Side-chain replacements in a nanobody designed against enterobactin synthase component B

The target is bacterial enterobactin synthase component B: MKKGKSHDKVRYAFLVCDMLNDFVKEGAALEVPRARTIIGNMKKELKKARKNRIPVIYCCDAHKNSDPEFNLWPRHAVRGTDGALVIEQLRPQKRDYRVQKTSYSCFYKTSLDRILKKLGITHVIITGVVTNICVLYTAADAYMRGYKIVVPDHCVAALTIREHQFALQQMKRIFHANVISVL

The starting nanobody, numbered sequentially along its chain, is: QVQLQESGGGLVQAGGSLRLSCTTSGRTLSTYTMSWFRQAPGEEREFVGAIQWSGRRTYYADSVKGRFTISRDNAKNTFYLQMNSLKTEDTAVYYCAASGGFLIFRPSGYDYWGQGTQVTVSS

Co-folded model of the target and the binder:
Amino acid sequence: MKKGKSHDKVRYAFLVCDMLNDFVKEGAALEVPRARTIIGNMKKELKKARKNRIPVIYCCDAHKNSDPEFNLWPRHAVRGTDGALVIEQLRPQKRDYRVQKTSYSCFYKTSLDRILKKLGITHVIITGVVTNICVLYTAADAYMRGYKIVVPDHCVAALTIREHQFALQQMKRIFHANVISVL
Amino acid sequence: QVQLQESGGGLVQAGGSLRLSCTTSGRTLSTYTMSWFRQAPGEEREFVGAIQWSGRRTYYADSVKGRFTISRDNAKNTFYLQMNSLKTEDTAVYYCAASGGFLIFRPSGYDYWGQGTQVTVSS
């Protein structure tokens, strides 16, 4: 067990938050236009992560039709619909982990923390949309659970530049995230 | 610095039609969701409908669905509420509002508000 197993080494996981048709496609229910600008960057970084055997975890909204969230949010990412699928350009691979969530944080009432602990993860790379919502609150939960956080700013997007920049500053200053422009 | 101004309110008979306009000034709101709310005396502002900045998605309160249509003309910084088959319960002050965020069904999701225009539907 101890031999040839974990040291106190850095172990990364790569989180892909909500790169779903309902957030990314033009004309979608909760379209984030800037999300299309990060697709190329995310493809490149995912390829590098997999080459280096970094686990990839897709964290995806998956709501029931009757979800009370729809009292506040326009209907989106409903289970069984095209809107709830990850965009084709970032299609999950067979070995990737998938986590379904019904709220903002990828940790909230999901298997994410259990998966990360089983894999011995120390550092979480958080990517996807929306920078000031799912990304921010996932970073908050990761911080409070003792994970170190990396946020490549070219792989996150929000609806407005102001909200995006505020969220990056918050993660850097309060959650001690390493906010970087290139991985 | 952003101002919203409603126009087109007035008195109309039940079953009639009326078209409201909302003109924006100041900075461009072309990435904002635009909405109409209404408020009858002694009641809270209630959602009427919204149009996403792209123009591709519209949302309507159940009470107006099929009777009201929202559209926008970003080139003119104007958006519209076409009200058909009006009922006396549609009588209210109508407000236009703009949101830079996703939460569009409650007044708290809105950054800018107009002054309101009265719509009165007589029997």
């Amino acid at each position: 067990m101890k031999k040839g197993k974990s040291h106190d080494k850095v172990r990364y996981a790569f989180l892909v938050c909500d790169m779903l048709n309902d957030f990314v496609k033009e004309g979608a229910a909760l379209e984030v236009p800037r999300a299309r600008t990060i697709i190329g960057n995310m493809k490149k970084e995912l390829k590098k992560a997999r080459k280096n055997r970094i686990p990839v975890i897709y964290c995806c909204d998956a709501h029931k039709n009757s979800d009370p969230e729809f009292n506040l949010w326009p209907r989106h990412a409903v289970r069984g619909t095209d809107g709830a699928l990850v965009i084709e350009q970032l299609r999950p691979q067979k070995r990737d982990y998938r986590v379904q969530k019904t709220s903002y944080s990828c940790f909230y009432k999901t298997s994410l923390d259990r998966i990360l602990k089983k894999l011995g993860i120390t550092h979480v790379i958080i990517t996807g949309v929306v920078t000031n919502i799912c990304v921010l609150y996932t970073a908050a939960d990761a911080y409070m659970r003792g994970y170190k956080i990396v946020v490549p700013d070219h792989c996150v997007a929000a609806l407005t530049i102001r909200e995006h920049q505020f969220a990056l500053q918050q993660m850097k200053r309060i959650f001690h995230a390493n906010v970087i422009s290139v991985l | 610095q952003v101002q919203l101004q409603e126009s087109g309110g007035g008195l109309v008979q039940a079953g009639g039609s009326l078209r409201l306009s909302c003109t924006t000034s100041g900075r461009t709101l072309s990435t904002y969701t635009m909405s109409w709310f209404r408020q009858a005396p002694g009641e809270e502002r209630e959602f009427v409908g919204a149009i996403q900045w792209s123009g591709r998605r519209t949302y309507y309160a159940d009470s107006v669905k099929g009777r009201f249509t929202i559209s926008r003309d970003n080139a003119k910084n104007t958006f519209y509420l076409q009200m058909n088959s009006l009922k006396t319960e549609d009588t209210a002050v109508y407000y236009c509002a703009a949101s830079g965020g996703f939460l569009i069904f409650r007044p708290s999701g809105y950054d800018y508000w107009g002054q309101g225009t009265q719509v009165t539907v007589s029997s």

Every structure and every effect on binding here comes from a prediction model's assessment of the interface, and none is measured.

The first variant is R56S + G101E + F105Q, with the starting design as the reference. Binder Arg56 lies against target Glu26 and Gly27, Gly101 grazes target Leu159, and Phe105 rests on target Trp73 and Pro74. Predicted binding is much weaker, and the model cannot place the variant reliably. Losing an aromatic ring from a nonpolar patch is a plausible cause, though the other replacements could contribute.

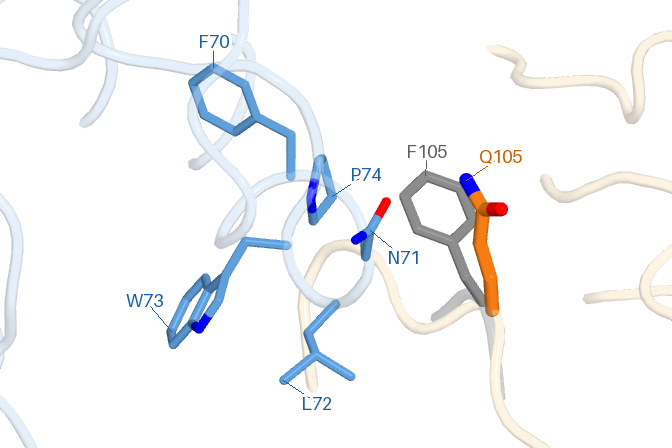
F105Q overlaid on the reference pose near target Trp73 and Pro74, with the old side chain gray, the new one orange and target residues blue. These views use one predicted model apiece and draw its polar contacts as dashes; the discussion ignores those that don't recur across predictions.

In Y59M + I104F + R106A, the original Tyr59 and Ile104 both touch target Pro74, while Arg106 leans on target Leu72. This variant is about as likely to bind as the reference, by the model, and is set aside. Met59 keeps the Pro74 contact, Phe104 meets target Trp73, and Ala106 hardly reaches Leu72. Binder Phe105 gains a backbone hydrogen bond with Leu72 while Gln52 loses its bond to target Ala28, so gains and losses may cancel.

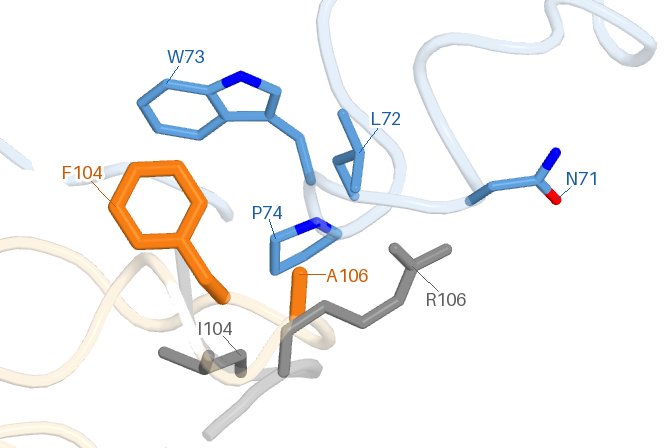
I104F and R106A beside target Leu72, Trp73 and Pro74.

Q52R changes the CDR2 glutamine that hydrogen-bonds to the backbone of target Ala28. Predicted binding is essentially unchanged, and the reference stays. The arginine gives up that bond and only brushes target Ala29 and Leu30, which suggests that the bond is dispensable.

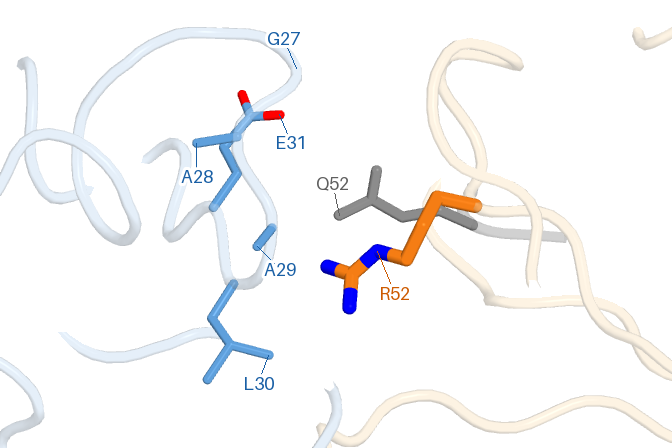
Q52R against the target loop from Gly27 to Glu31.

G101Y + L103F + R106W puts aromatic rings into CDR3, where Gly101 skims target Leu159, Leu103 contacts target Leu72 and Trp73, and Arg106 also meets Leu72. The result is expected to be a weaker binder. With no dependable pose, there are no new contacts to read. The added bulk may crowd the loop, or the loop may need glycine's backbone freedom.

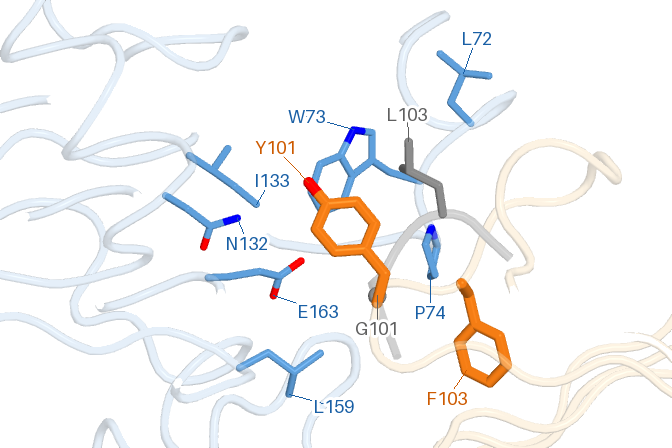
L103F and G101Y overlaid on the reference pose, with target Leu72, Trp73, Ile133 and Leu159.

G100A adds a methyl group to a binder residue just within reach of target Leu159, Thr160 and Glu163. The model finds binding about equally likely, so glycine stays. Ala100 still only grazes Leu159 and Thr160, and the methyl seems to fit without burying much surface.

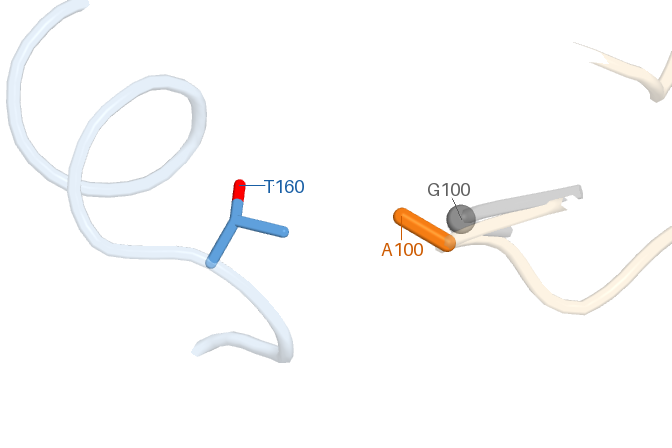
G100A next to target Thr160.

Y59F removes the hydroxyl from the binder tyrosine that sits on target Pro74. Predicted binding is weaker, and the variant's position on the target becomes uncertain. The reference contacts do not explain this, since phenylalanine keeps the ring and the hydroxyl shows no hydrogen bond to the target in that structure.

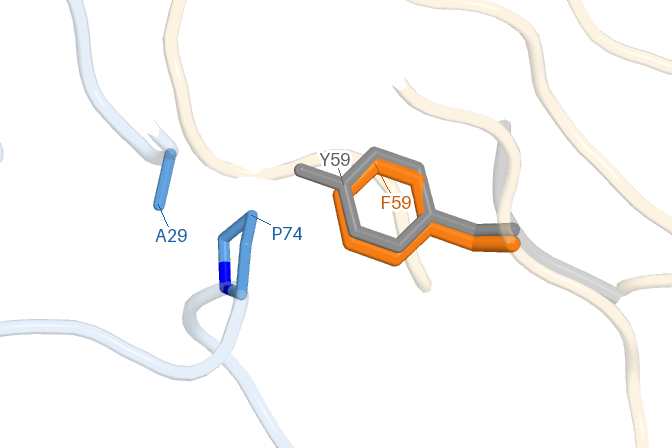
Y59F near target Ala29 and Pro74.

Next comes W53V + R57L + L103I. Binder Trp53 covers target Glu31, Pro33 and Leu159; Arg57 hydrogen-bonds to the backbone of target Gly27 and lies along Ala28 and Ala29; and Leu103 touches target Leu72 and Trp73. Predicted binding holds about level, and the variant is not kept. Val53 retains only Leu159, Leu57 retains only Ala28, and Ile103 moves to target Pro74. Neighbors may compensate, as binder Ile104 picks up Trp73, Phe105 reaches target Asn71, and Gln52 shifts its hydrogen bond to the Glu31 backbone.

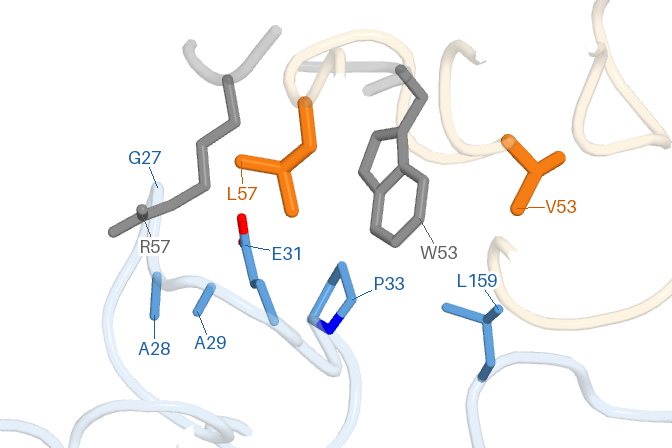
R57L and W53V with target Gly27 to Ala29, Glu31, Pro33 and Leu159.

R57A + L103V + F105N shortens the binder side chains that contact target Gly27 to Ala29, Leu72 and Trp73, and Trp73 and Pro74, respectively. By the model, this variant is far less likely to bind, and no trustworthy pose emerges. Stripping surface from CDR2 and CDR3 together is probably too costly. As in the first variant, a polar amide takes the place of Phe105, which points toward that ring without isolating it.

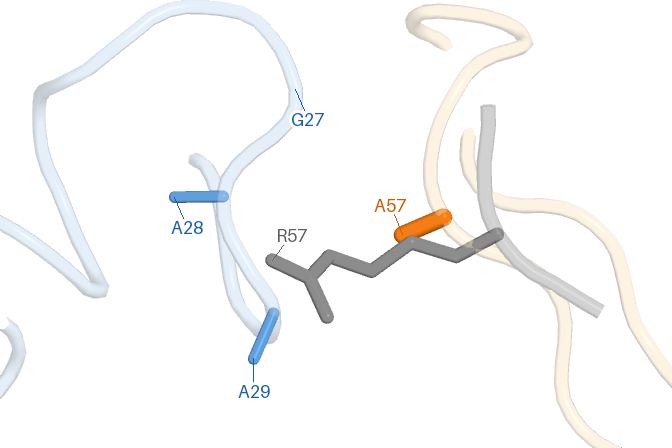
R57A beside target Gly27, Ala28 and Ala29.

R57F alone replaces the arginine that bonds to the backbone of target Gly27 and stretches over Ala28 and Ala29. This variant is expected to be a stronger binder and becomes the reference. Phe57 loses the hydrogen bond but stays on both alanines, whose small nonpolar side chains plausibly suit a flat ring. Elsewhere, binder Gln52 gains a bond to the Ala29 backbone and Phe105 reaches target Leu72, while Trp53 leaves target Pro33.

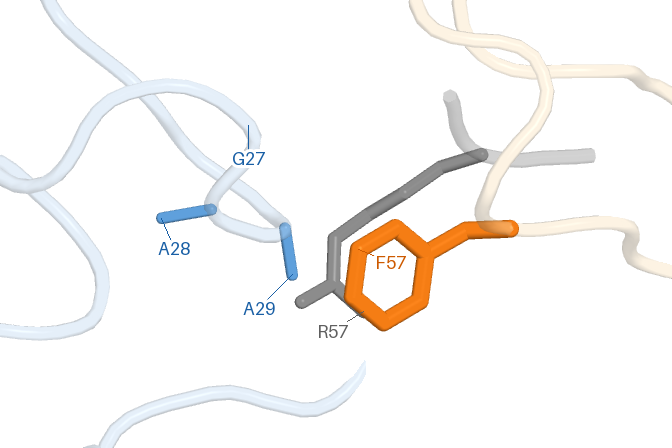
R57F beside target Gly27, Ala28 and Ala29.

On that background, L103P replaces the CDR3 leucine lying against target Leu72 and Trp73. Predicted binding is stronger, and the proline is carried forward. Pro103 sits on target Pro74, while binder Ile104 moves from Pro74 to Leu72. Binder Trp53 regains target Pro33 and Phe57 reaches target Gly27, although Phe102 loses target Val130. Proline restricts the backbone, so it may hold CDR3 in a shape that fits. Isoleucine also reached Pro74 in a variant with no net gain, hinting that the contact alone is not the explanation.

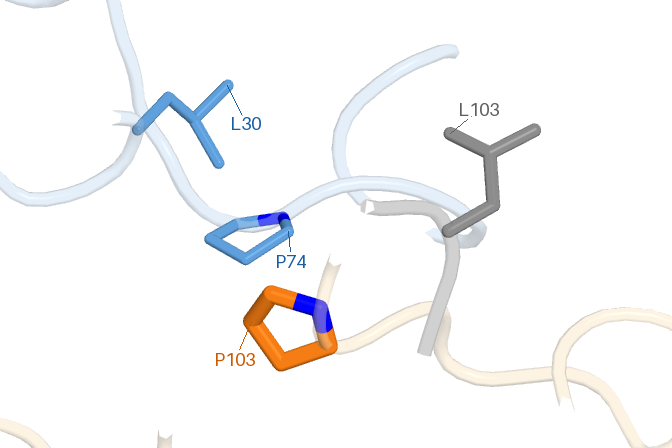
L103P near target Leu30 and Pro74, with the earlier binder overlaid on the new pose.

Y59F is now tried in the reference carrying Phe57 and Pro103, where Tyr59 still rests on target Pro74. There is no appreciable change in predicted binding, and tyrosine is retained. Phe59 keeps Pro74, binder Pro103 adds target Leu30, and Ile104 loses target Leu72. The same replacement was unfavorable earlier, so the hydroxyl's value appears to depend on the surrounding interface.

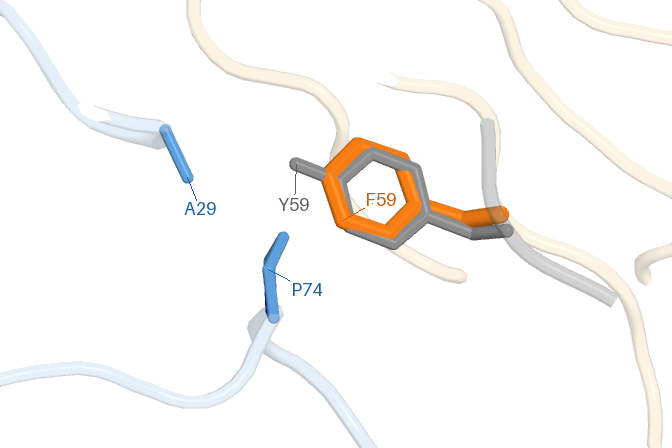
Y59F with target Ala29 and Pro74.

Q52R + F57R + G100A combines two earlier replacements with a return to the original residue at position 57. In the reference, Gln52 bonds to the backbone of target Ala29, Phe57 covers target Gly27 to Ala29, and Gly100 skims target Leu159 and Thr160. The combination is more likely to bind, by the model, and takes over as the reference. Arg52 hydrogen-bonds to the backbone of target Glu31, Arg57 touches Ala29, and Ala100 remains peripheral. Binder Arg56 now forms a salt bridge with target Glu26, and Pro103 gains target Leu30. Positive side chains plausibly suit this acidic loop, but no single replacement can take the credit. Q52R and G100A were each neutral in the starting design and Phe57 was preferred to arginine, so the effects probably depend on one another or on Pro103.

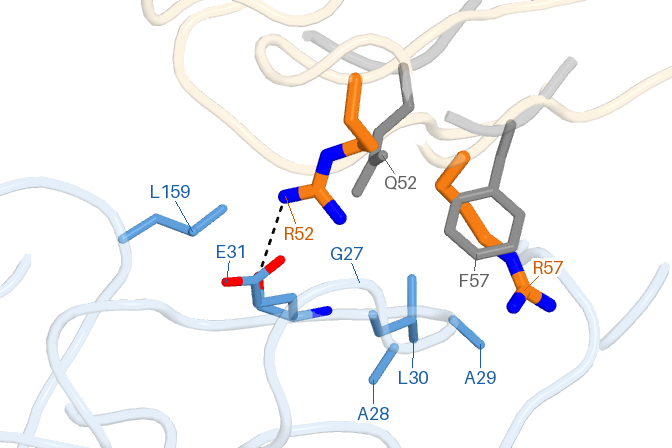
F57R and Q52R along target Gly27 to Glu31, with Leu159.

L29S alters the binder's own Leu29, a CDR1 residue with no consistent contact with the target. Predicted binding stays much the same, and the leucine remains. Serine makes no lasting contact either, as fits a position outside the interface.

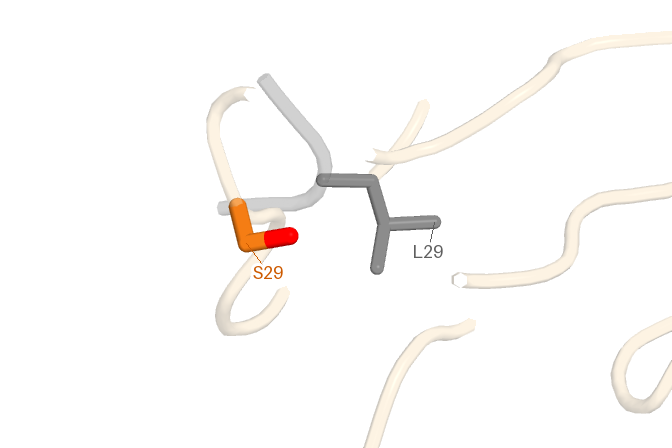
L29S with the earlier binder overlaid on the new pose and no target residue near enough to draw.

In Y59V + F102I + R106I, the outgoing Tyr59 touches target Pro74 and, in this reference, bonds to the backbone of target Ala29. Binder Phe102 nestles among target Leu30, Val32, Trp73, Val130, Ile133 and Leu159, and Arg106 lies on target Leu72. The variant is expected to be a much weaker binder, and the model settles on no reliable placement. Isoleucine probably fills that hydrophobic pocket less well than a phenyl ring, although the changes at 59 and 106 may share the blame.

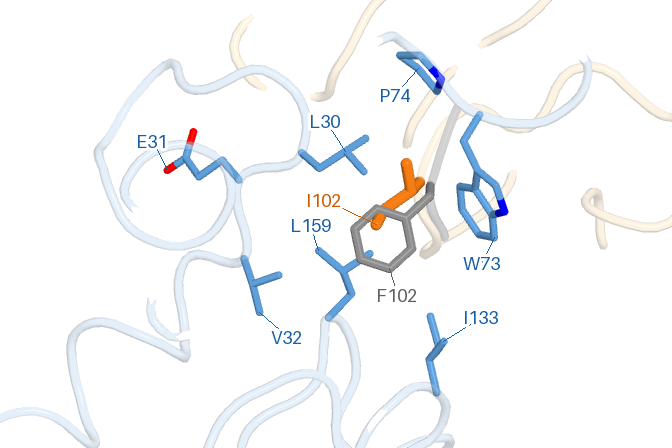
F102I among target Leu30, Val32, Trp73, Ile133 and Leu159.

R52K + R56V + P103G replaces the arginine bonded to the backbone of target Glu31, the arginine paired with target Glu26, and the proline on target Leu30 and Pro74. Predicted binding is far weaker. Lys52 only brushes target Ala29, and neither Val56 nor Gly103 holds a contact. A new bond from binder Arg57 to the backbone of target Gly27 evidently does not make up the difference. Lost polar interactions and a more flexible CDR3 could both contribute.

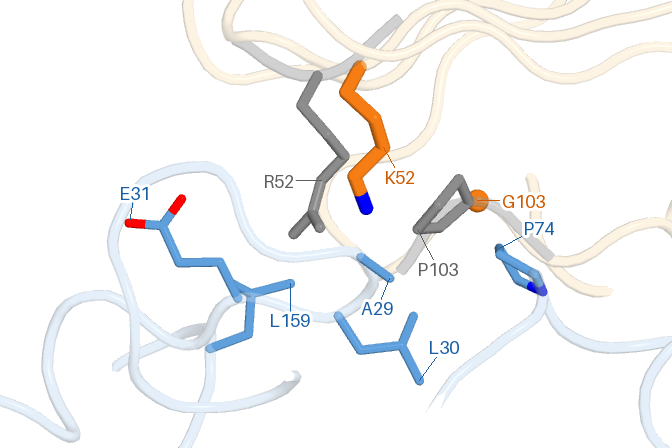
R52K and P103G with target Ala29, Leu30, Glu31 and Pro74.

R52Q + W53R + F102L changes the binder's hydrogen-bond partner for target Glu31, the tryptophan on target Pro33 and Leu159, and the phenylalanine in the hydrophobic pocket. The model makes this variant less likely to bind, so the reference stands. Gln52 bonds to the backbone of target Ala28, Arg53 keeps only Leu159, and Leu102 reaches only target Trp73 and Leu159. An underfilled pocket is a likely cause, though it cannot be separated from the CDR2 replacements.

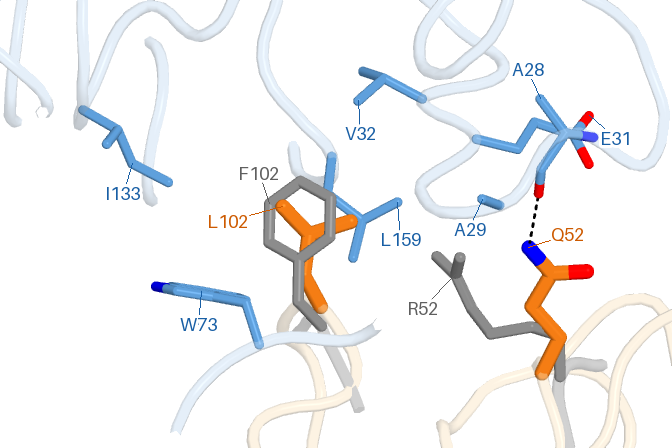
F102L and R52Q with target Ala28, Glu31, Val32, Trp73, Ile133 and Leu159.

The best design overall carries Q52R + G100A + L103P, has a confidently modelled interface, and is expected to be a much stronger binder than the start: QVQLQESGGGLVQAGGSLRLSCTTSGRTLSTYTMSWFRQAPGEEREFVGAIRWSGRRTYYADSVKGRFTISRDNAKNTFYLQMNSLKTEDTAVYYCAASAGFPIFRPSGYDYWGQGTQVTVSS

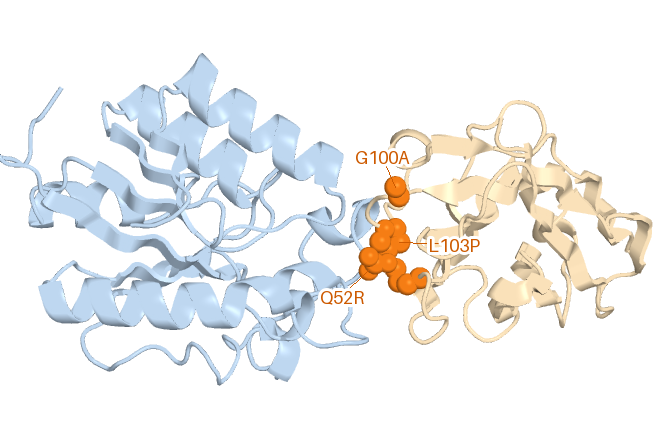
The whole final complex, with the target pale blue, the binder pale orange and the side chains that differ from the start as orange spheres.

Against this target, the predictions favor a nonpolar CDR3 built around aromatic rings. Binder Phe102 fills the pocket lined by target Leu30, Val32, Trp73, Val130, Ile133 and Leu159, while Phe105 covers target Asn71 to Pro74 and makes a backbone hydrogen bond with Leu72. Between them, proline is favored at 103, where it meets target Leu30 and Pro74; it is the only retained replacement that helps when made alone.

In CDR2, the predictions favor arginines at 52 and 56, engaging the backbone of target Glu31 and the charge of target Glu26, with Trp53 on target Pro33 and Leu159 and Tyr59 between target Ala29 and Pro74. Binder position 57 can take phenylalanine or arginine depending on its neighbors, and the single replacements at binder positions 29 and 100 matter little. The changes to avoid, all seen only in combinations, are aliphatic residues at 102, polar amides at 105, large side chains at 101, and glycine at 103 together with loss of the arginines at 52 and 56.